Side-chain swaps in an antibody against a Sphingomonas DUF2384 protein

The surface covered by this antibody Fv lies in the C-terminal half of a DUF2384 domain-containing protein from Sphingomonas. It takes in parts of several helices, a positively charged loop and a short tail with neighbouring phenylalanines. All structures and binding outcomes here come from computer prediction, and none is measured.

Target sequence: MATSLSLEDLPQAATPARARAIEQGLPVKMLRVLMRTYELGPAELSRMIAPRRTLERRLQSNERLTAEESDRLARLMRVLDLAESIFDDRASAVGWLSAPKRAFDEAAAFDLLKTEAGGRVVEDQLLRLKHGFFA

Starting design: VH: EVQLQQSGPELVRPGASMKISCKASGYTFTDLQMNWVKQSHGKNLEWIGLIDDEFDVISYNQKFKGKATLTVDKSSSTAYMELLSLTSEDSAVYYCARNPGPYYGRIVFAYWGQGTTLTVSS VL: QAVVTQESALTTSPGETVTLTCRSSTGAVGDNYNVNWVQEKPDHLFTGLIGGTSNRVPGVPARFSGSLIGDKAALTITGAQTEDEAIYFCALIKNIKAVFGGGTKLTVL

The predicted pose of the binder on its target:
């Protein structure tokens, strides 16, 4: 069976097939869809996924992402999906994620997504906002 | 303990703008999170919006987008709500309200200001 | 957006237990909402009572309790007192937005 994993599948609960797809490396077309959908460019994504030069080369050469880059892409998509469910629209969600905050020691949420630990901080704060633990 | 002191009553002309202040005092908190509420006809409450500058959140009731603008001044522990393009429909009593502090999660409307009466007359 | 409905008025007597309810037009009120309860006394005196469905604001008397009953949120006053005569509002909170109910006027005779 040909398995097609879409960008919108990445926020969903993991399955063995989804985990295997991330380990094998996601197709760079998912990065293009993300960039178009959220109006994010290589400059913004280099804060989270891979160095800018690497991203530009993968896009130009149609290279698959590495396992690590694919895992970071999945993390970013979970955060974007959660933020969209909380804020009024996509632009507001991206704006919140990109702006420095006192709660993150003047970092943006996007800056924390470089690591799994930082990603958990961001996801935890978004879940608190979503469920009314805002205080 | 915690007190919210709002600016006094206002009488304004249609089309004007005005800003209501809400100053927090008493026990000091590091975060300033403030909700704003409209009470029409002495009864119905409408949530206007929320501002929190630690998490950089400003959230509005869709009905009040473009009507209300929320800001805070951390140095004076004061929150502000500006109301634009006033009409007689904006005549009401306006309140600020806040949480009791960080570790009281999910309590949002604990402490209330005394209210600011706005009358818009032609 | 949800319409939040409360009883318009209830009458009780000192010492009695009274329960006020709060219903959402979009479905059951459960863990999907953060429920707050607020008291208004004469001359626009507002005081928070309950948040997180059941957590009392510091200083609020123990006779006030919050819960979920069936598909509704509930505020129960166990052993009502004459000073409890007031208007009570619920607020349903999620996704950093809140909606107030219409308020219940409680008379204590």
């Amino acid at each position: 069976m040909a398995t097609s994993l879409s960008l919108e599948d990445l926020p969903q609960a993991a399955t063995p097939a989804r985990a295997r797809a991330i380990e094998q490396g996601l197709p760079v077309k998912m990065l293009r869809v993300l960039m178009r959908t959220y109006e994010l460019g290589p400059a913004e994504l280099s804060r989270m996924i891979a160095p800018r030069r690497t991203l530009e080369r993968r896009l130009q050469s149609n290279e698959r992402l590495t396992a690590e880059e694919s895992d970071r892409l999945a993390r970013l998509m979970r955060v974007l999906d959660l933020a969209e469910s909380i804020f009024d629209d996509r632009a507001s969600a991206v704006g919140w994620l990109s702006a420095p905050k006192r709660a993150f020691d003047e970092a943006a949420a996007f800056d924390l997504l470089k690591t799994e630990a930082g990603g958990r901080v961001v996801e935890d704060q978004l879940l608190r906002l979503k469920h009314g633990f805002f205080a | 303990e915690v007190q919210l002191q709002q600016s006094g009553p206002e009488l304004v002309r249609p089309g004007a703008s005005m800003k209501i202040s809400c100053k927090a005092s008493g026990y000091t908190f590091t975060d300033l999170q403030m909700n704003w509420v409209k009470q029409s006809h002495g009864k119905n409450l409408e949530w206007i919006g929320l501002i929190d500058d630690e998490f950089d959140v400003i959230s509005y009731n869709q009905k009040f987008k473009g009507k209300a603008t929320l800001t805070v001044d951390k140095s004076s522990s004061t929150a502000y709500m500006e109301l634009l393009s006033l009409t007689s429909e904006d005549s009401a009593v306006y309140y600020c309200a806040r949480n009791p502090g960080p570790y009281y999660g999910r309590i949002v409307f604990a402490y209330w200001g005394q209210g600011t009466t706005l009358t818009v007359s032609s | 957006q949800a319409v939040v409905t409360q009883e318009s008025a209830l009458t009780t007597s000192p010492g009695e237990t009274v329960t006020l309810t709060c219903r959402s037009s979009t479905g059951a009120v459960g863990d999907n909402y953060n429920v707050n309860w607020v008291q208004e006394k004469p001359d626009h005196l507002f005081t928070g009572l309950i948040g997180g469905t059941s957590n009392r604001v510091p200083g609020v008397p123990a006779r006030f309790s919050g819960s979920l009953i069936g598909d509704k949120a509930a505020l129960t006053i166990t052993g009502a007192q004459t000073e409890d005569e007031a208007i009570y509002f619920c607020a349903l909170i999620k996704n950093i937005k809140a909606v107030f109910g219409g308020g219940t006027k409680l008379t204590v005779l």

Binder residues are marked HC for heavy chain or LC for light chain, and all others belong to the target. Numbering is sequential along each chain. Each step alters the current lead, meaning the best design so far, and is compared with it.

Problem 1. What does HC E54D do in CDR-H2?

Solution. Predicted affinity holds steady, and the swap is not kept. The shorter aspartate gives up the glutamate's packing against target Arg102 and Ala103 but retains the backbone hydrogen bonds to them, which need no particular side chain. A new salt bridge between HC Asp56 and target Lys101 may offset the loss.

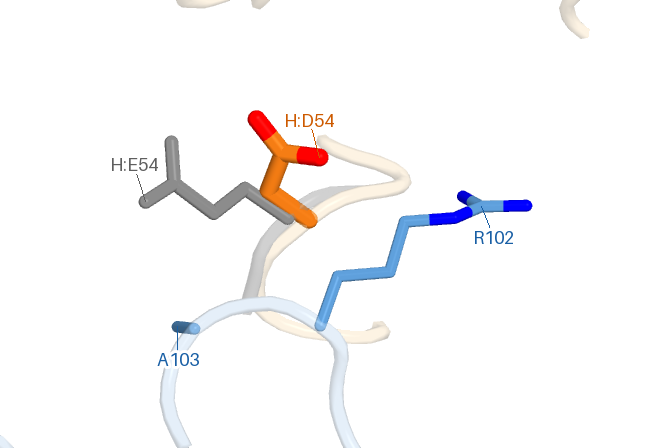
HC E54D, with the old side chain in gray, the new one in orange, and target Arg102 and Ala103 in blue. The close-ups each come from a single predicted structure, whose polar contacts are dashed; the text follows the consensus of the predictions, so the two can differ.

Problem 2. How does the design respond to HC R106S in CDR-H3?

Solution. It is superior by the score and becomes the current lead. Both arginine and serine rest against target Phe133, so the contacts do not explain the gain. A small, neutral residue may simply be easier to fit beside that ring.

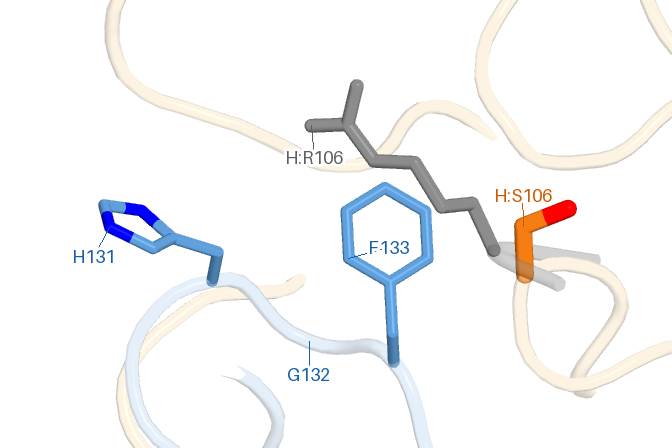
HC R106S beside target His131, Gly132 and Phe133.

Problem 3. What follows from HC F55N + LC N32G + LC I93V?

Solution. Predicted affinity rises, and all three swaps carry forward. HC Phe55 lay against target Ala103 and Gln125. HC Asn55 instead hydrogen-bonds to Gln125 and meets Leu129, while keeping the backbone bond to Trp96. An amide is a natural partner for glutamine, which may help. In CDR-L1, LC Gly32 comes just within reach of target His131, and in CDR-L3, LC Val93 loses the isoleucine's faint contacts with His131, Gly132 and Phe134. No swap can be credited separately.

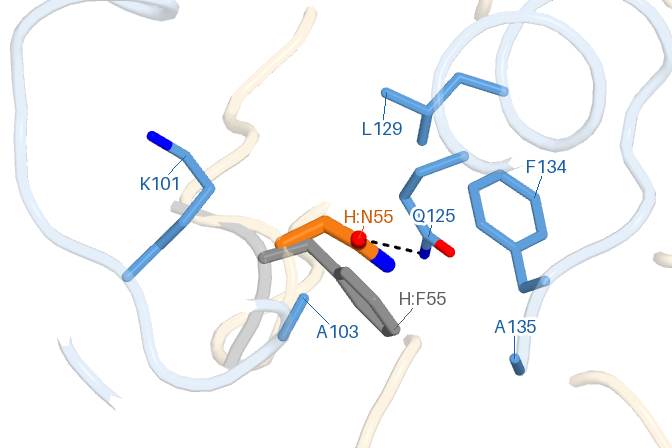
HC F55N among target residues including Ala103, Gln125 and Leu129.

Problem 4. How does HC T30W + HC N55M + HC D56W fare?

Solution. It is far inferior by the score and is discarded. HC Trp30 leans on target Arg102 where threonine made a backbone hydrogen bond. HC Met55 still touches Gln125 but no longer hydrogen-bonds to it, and HC Trp56 lies against Gly95, Trp96 and Ala99 in place of Lys101. Also gone are the salt bridge from HC Asp53 to Arg102 and the backbone bonds from HC Glu54 to Arg102 and Ala103. The combined bulk probably unseats CDR-H2 from the charged loop.

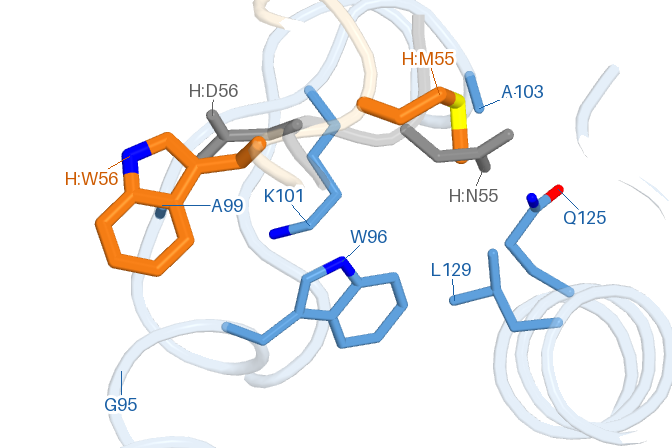
HC N55M + HC D56W with target residues including Gly95, Trp96, Ala99, Lys101 and Gln125.

Problem 5. What is the effect of HC L50A in CDR-H2?

Solution. Predicted affinity falls, so leucine stays. It presses against target Phe134, which alanine is too short to reach reliably. HC Asp52 picks up contact with the ring, but a carboxylate is probably a poor substitute for a hydrophobic partner.

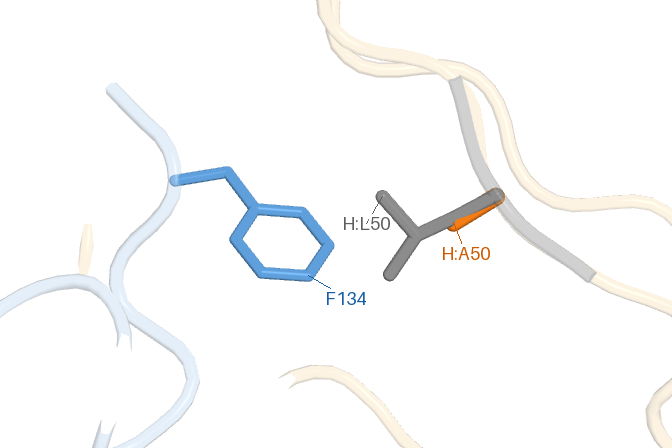
HC L50A next to target Phe134.

Problem 6. Where does HC D31N + HC L50F + LC N34D leave the design?

Solution. The result is inferior by the score, and the current lead stands. HC Phe50 settles against target Phe133 instead of Phe134, while HC Ser106 trades its packing on Phe133 for a hydrogen bond to the His131 backbone. LC Asp34 loses the asparagine's bond to that backbone, plausibly because aspartate lacks a side-chain donor. HC Asn31 gives up a marginal contact with Arg102. Any of these swaps could contribute.

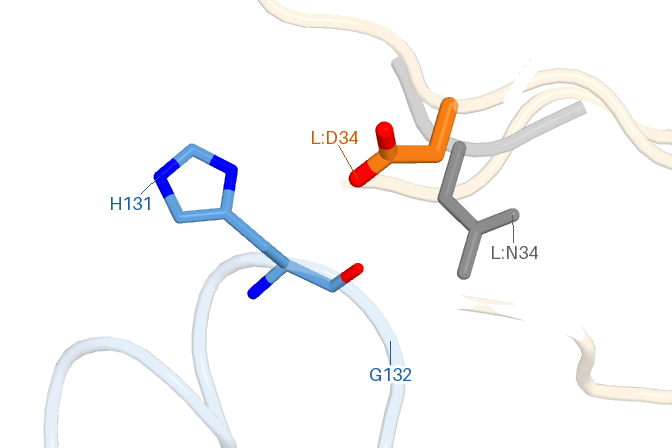
LC N34D near target His131 and Gly132.

Problem 7. What happens with HC E54Y?

Solution. Predicted affinity rises, and tyrosine joins the current lead. Like glutamate, it lies against target Arg102 and Ala103, though it keeps the backbone bond only to Ala103. Aspartate, which lost this packing, brought no gain. An aromatic ring may offer the arginine a broader surface than either acid, although the contacts alone do not establish that.

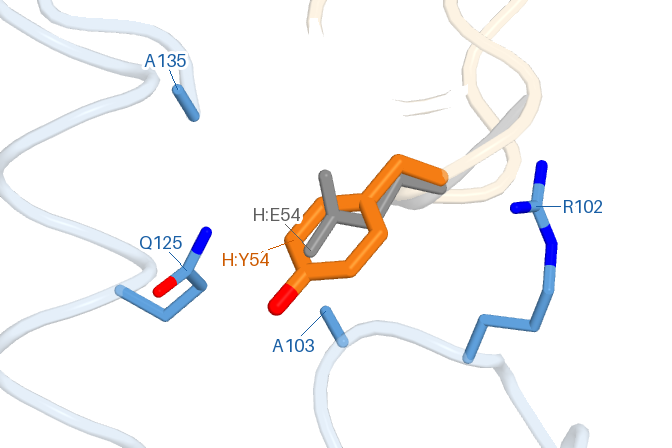
HC E54Y with target Arg102, Ala103, Gln125 and Ala135.

Problem 8. What comes of HC Y103G + HC V108A in CDR-H3?

Solution. The pair is about level by the score and is not adopted. Neither tyrosine nor glycine at HC 103 has a lasting contact with the target, and HC Val108 only grazed Gly132, so there is little to lose. Elsewhere, HC Asp56 gains a backbone hydrogen bond to Trp96 without evident benefit.

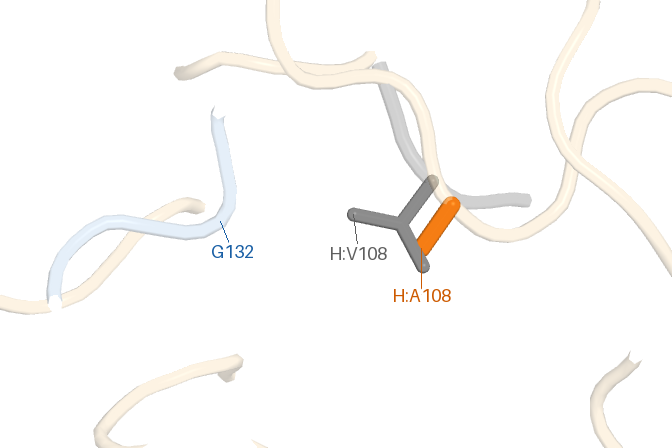
HC V108A near target Gly132.

Problem 9. How does LC S54T in CDR-L2 compare?

Solution. Predicted affinity is essentially unchanged, and serine remains. Neither residue engages the target, so the extra methyl group has nothing there to meet. The bond from HC Asp56 to target Trp96 appears again, still with no clear effect.

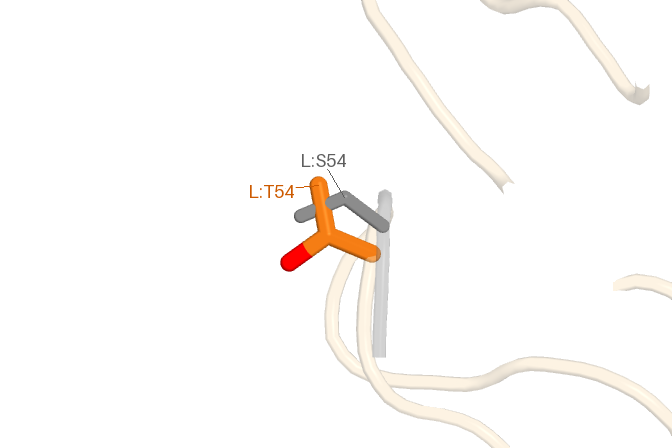
LC S54T, with no target residue close enough to draw.

Problem 10. What does LC G32E bring?

Solution. By the score it is a tie, and the current lead keeps glycine. The slight contact with target His131 disappears, and glutamate finds no stable partner for its charge. This position seems to sit at the rim of the interface.

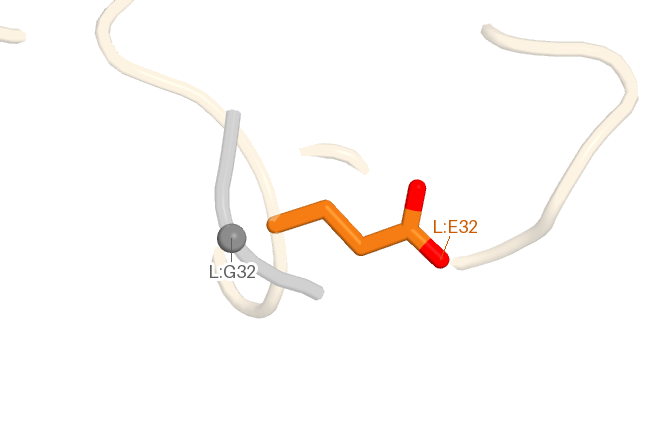
LC G32E, with no target residue within drawing range.

Problem 11. What results from HC Y103G + HC Y104D?

Solution. This design is superior by the score, and both swaps are kept. Neither tyrosine had a steady hold on the target, whereas HC Gly103 brushes Ala135 and HC Asp104 brushes Phe133 and Ala135. Elsewhere, HC Leu50 gains packing against Phe134, as do LC Asn34 and LC Val93 against Gly132. In exchange, HC Val57 leaves Leu129, and hydrogen bonds from LC Asn34 to His131 and from LC Asn95 to Lys130 are lost.

A slimmer CDR-H3 may let the target's tail settle differently between the chains. HC Y103G brought no gain in step 8, which hints at HC Y104D or the combination, but neither swap is tested alone.

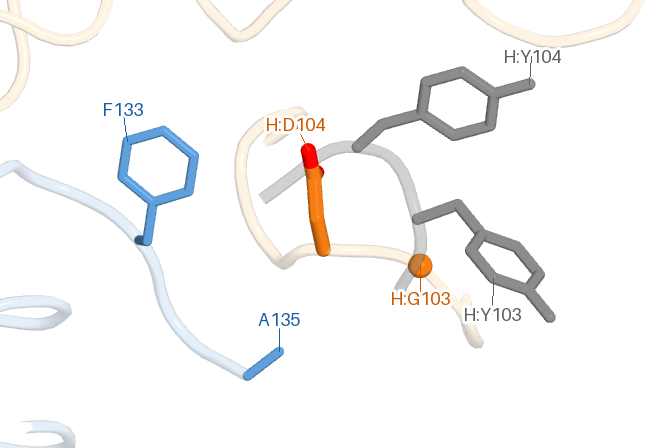
HC Y103G + HC Y104D beside target Phe133 and Ala135.

Problem 12. How does the design take LC N34H?

Solution. Predicted affinity falls, and the swap is dropped. LC Asn34 now nestles against target Gly132 and hydrogen-bonds to its backbone. Histidine bonds to the His131 backbone instead and lies against His131 and Phe133, while LC Val93 loses Gly132 and Phe134. The ring may nudge the tail out of place. Renewed contacts of HC Val57 with Leu129 and LC Asn95 with Lys130 do not make up the difference.

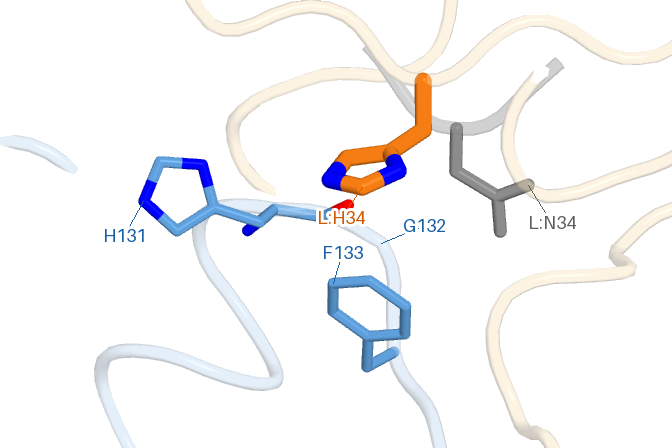
LC N34H with target His131, Gly132 and Phe133.

Problem 13. What does HC D31N do by itself in CDR-H1?

Solution. It roughly matches the current lead by the score and is not kept. The salt bridge that HC Asp31 now makes with target Arg102 becomes a hydrogen bond, and LC Asn34 gains contact with Phe133. This suggests that the other swaps caused the fall in step 6, although the surrounding design has since changed.

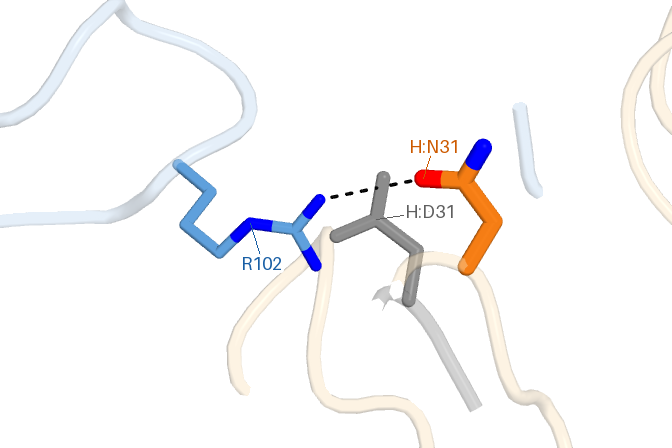
HC D31N next to target Arg102.

Problem 14. What about HC D31Q?

Solution. Predicted affinity stays about the same, and aspartate is retained. Glutamine loses the salt bridge to target Arg102 and makes no steady contact in its place. Taken with the asparagine result, this suggests that the bridge is dispensable, perhaps because other binder residues already engage the arginine.

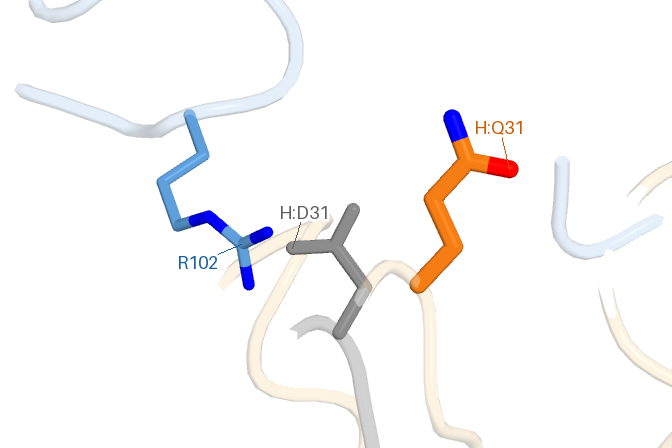
HC D31Q with target Arg102.

Problem 15. How does LC G32S turn out?

Solution. The two designs are comparable by the score, so glycine stays. Both residues only skim target Lys130 and His131. As with glutamate earlier, the side chain here appears to matter little.

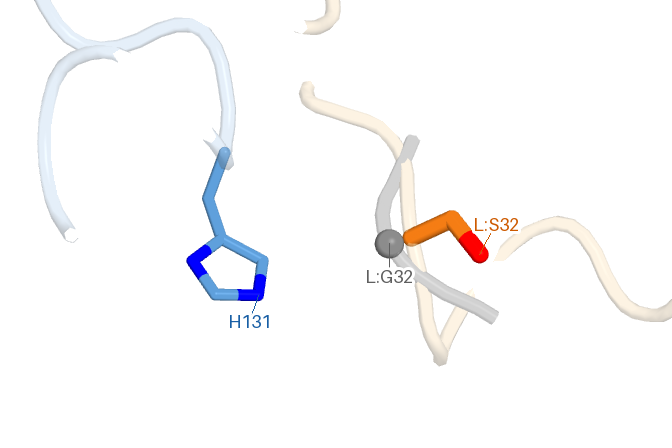
LC G32S near target His131.

Problem 16. What follows from LC N34R?

Solution. Predicted affinity falls sharply, and the swap is rejected. Arginine lies along target His131 and Phe133, giving up both the hydrogen bond and the close fit to Gly132. LC Val93 also loses Gly132, while HC Val57 and LC Asn95 regain the contacts seen with histidine. Unlike histidine, arginine makes no replacement backbone bond, which may explain the steeper fall.

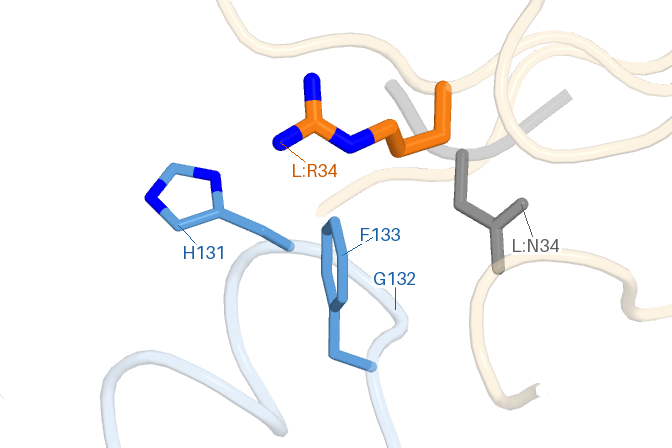
LC N34R beside target His131, Gly132 and Phe133.

Problem 17. What is the outcome of LC Y33V + LC N34Y + LC I96T?

Solution. The variant is far inferior by the score, and none of its swaps is kept. LC Tyr34 abandons target Gly132 for His131 and Phe133, as the other large replacements did. In CDR-L3, LC Ile96 covered a hydrophobic patch of Ile86, Phe87, Leu129 and Phe134, but the smaller, more polar threonine holds only Leu129, adding a backbone bond to it. LC Val33 loses a glancing contact with His131, and LC Val93 parts from Phe134. The changes at LC 34 and LC 96 are both plausible causes, but their shares cannot be separated.

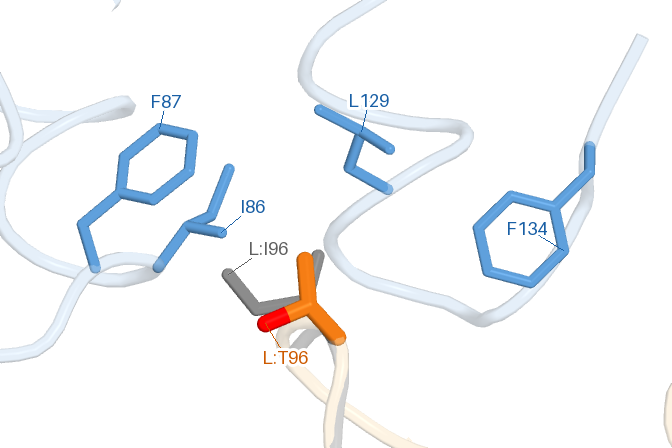
LC I96T with target Ile86, Phe87, Leu129 and Phe134.

The best design overall is the current lead from step 11, which carries HC E54Y + HC F55N + HC Y103G + HC Y104D + HC R106S + LC N32G + LC I93V. It is far superior to the starting design by the score, and its interface is predicted with confidence.

Final design: VH: EVQLQQSGPELVRPGASMKISCKASGYTFTDLQMNWVKQSHGKNLEWIGLIDDYNDVISYNQKFKGKATLTVDKSSSTAYMELLSLTSEDSAVYYCARNPGPGDGSIVFAYWGQGTTLTVSS VL: QAVVTQESALTTSPGETVTLTCRSSTGAVGDGYNVNWVQEKPDHLFTGLIGGTSNRVPGVPARFSGSLIGDKAALTITGAQTEDEAIYFCALVKNIKAVFGGGTKLTVL

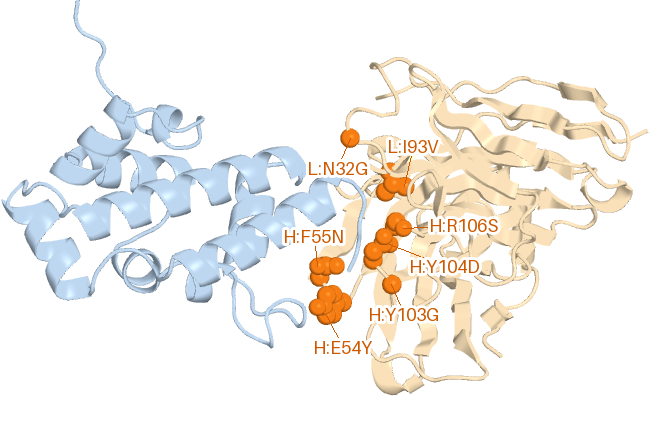
The whole final complex, with the target in pale blue, the binder in pale orange and side chains that differ from the start as orange spheres.

What does this target want from a binder? The predictions favor hydrophobic side chains of moderate size around target Phe134, supplied by HC Leu50, HC Val108, LC Val93 and LC Ile96, with the last also covering Ile86, Phe87 and Leu129. They favor a close approach to the tail's backbone, where LC Asn34 bonds to Gly132 and HC Gly105 to Phe134. Smaller CDR-H3 residues are preferred here: serine at HC 106, and glycine with aspartate at HC 103 and 104.

At the charged loop, the predictions favor tyrosine at HC 54 against target Arg102 and Ala103. Beside it, HC Asn55, adopted as part of a group, offers an amide to Gln125. Salt bridges from HC Asp53 to Arg102 and from HC Lys65 and LC Lys97 to Asp88 add to the modelled interface, though none is tested directly. HC 31, LC 32 and LC 54 tolerate the single swaps tried without gaining from them.

The predictions argue against shrinking HC Leu50 to alanine, crowding HC 30, 55 and 56 with bulky residues together and, most consistently, replacing LC Asn34 with a larger side chain. New contact with target His131 and Phe133 does not appear to repay a lost hold on Gly132 or Phe134.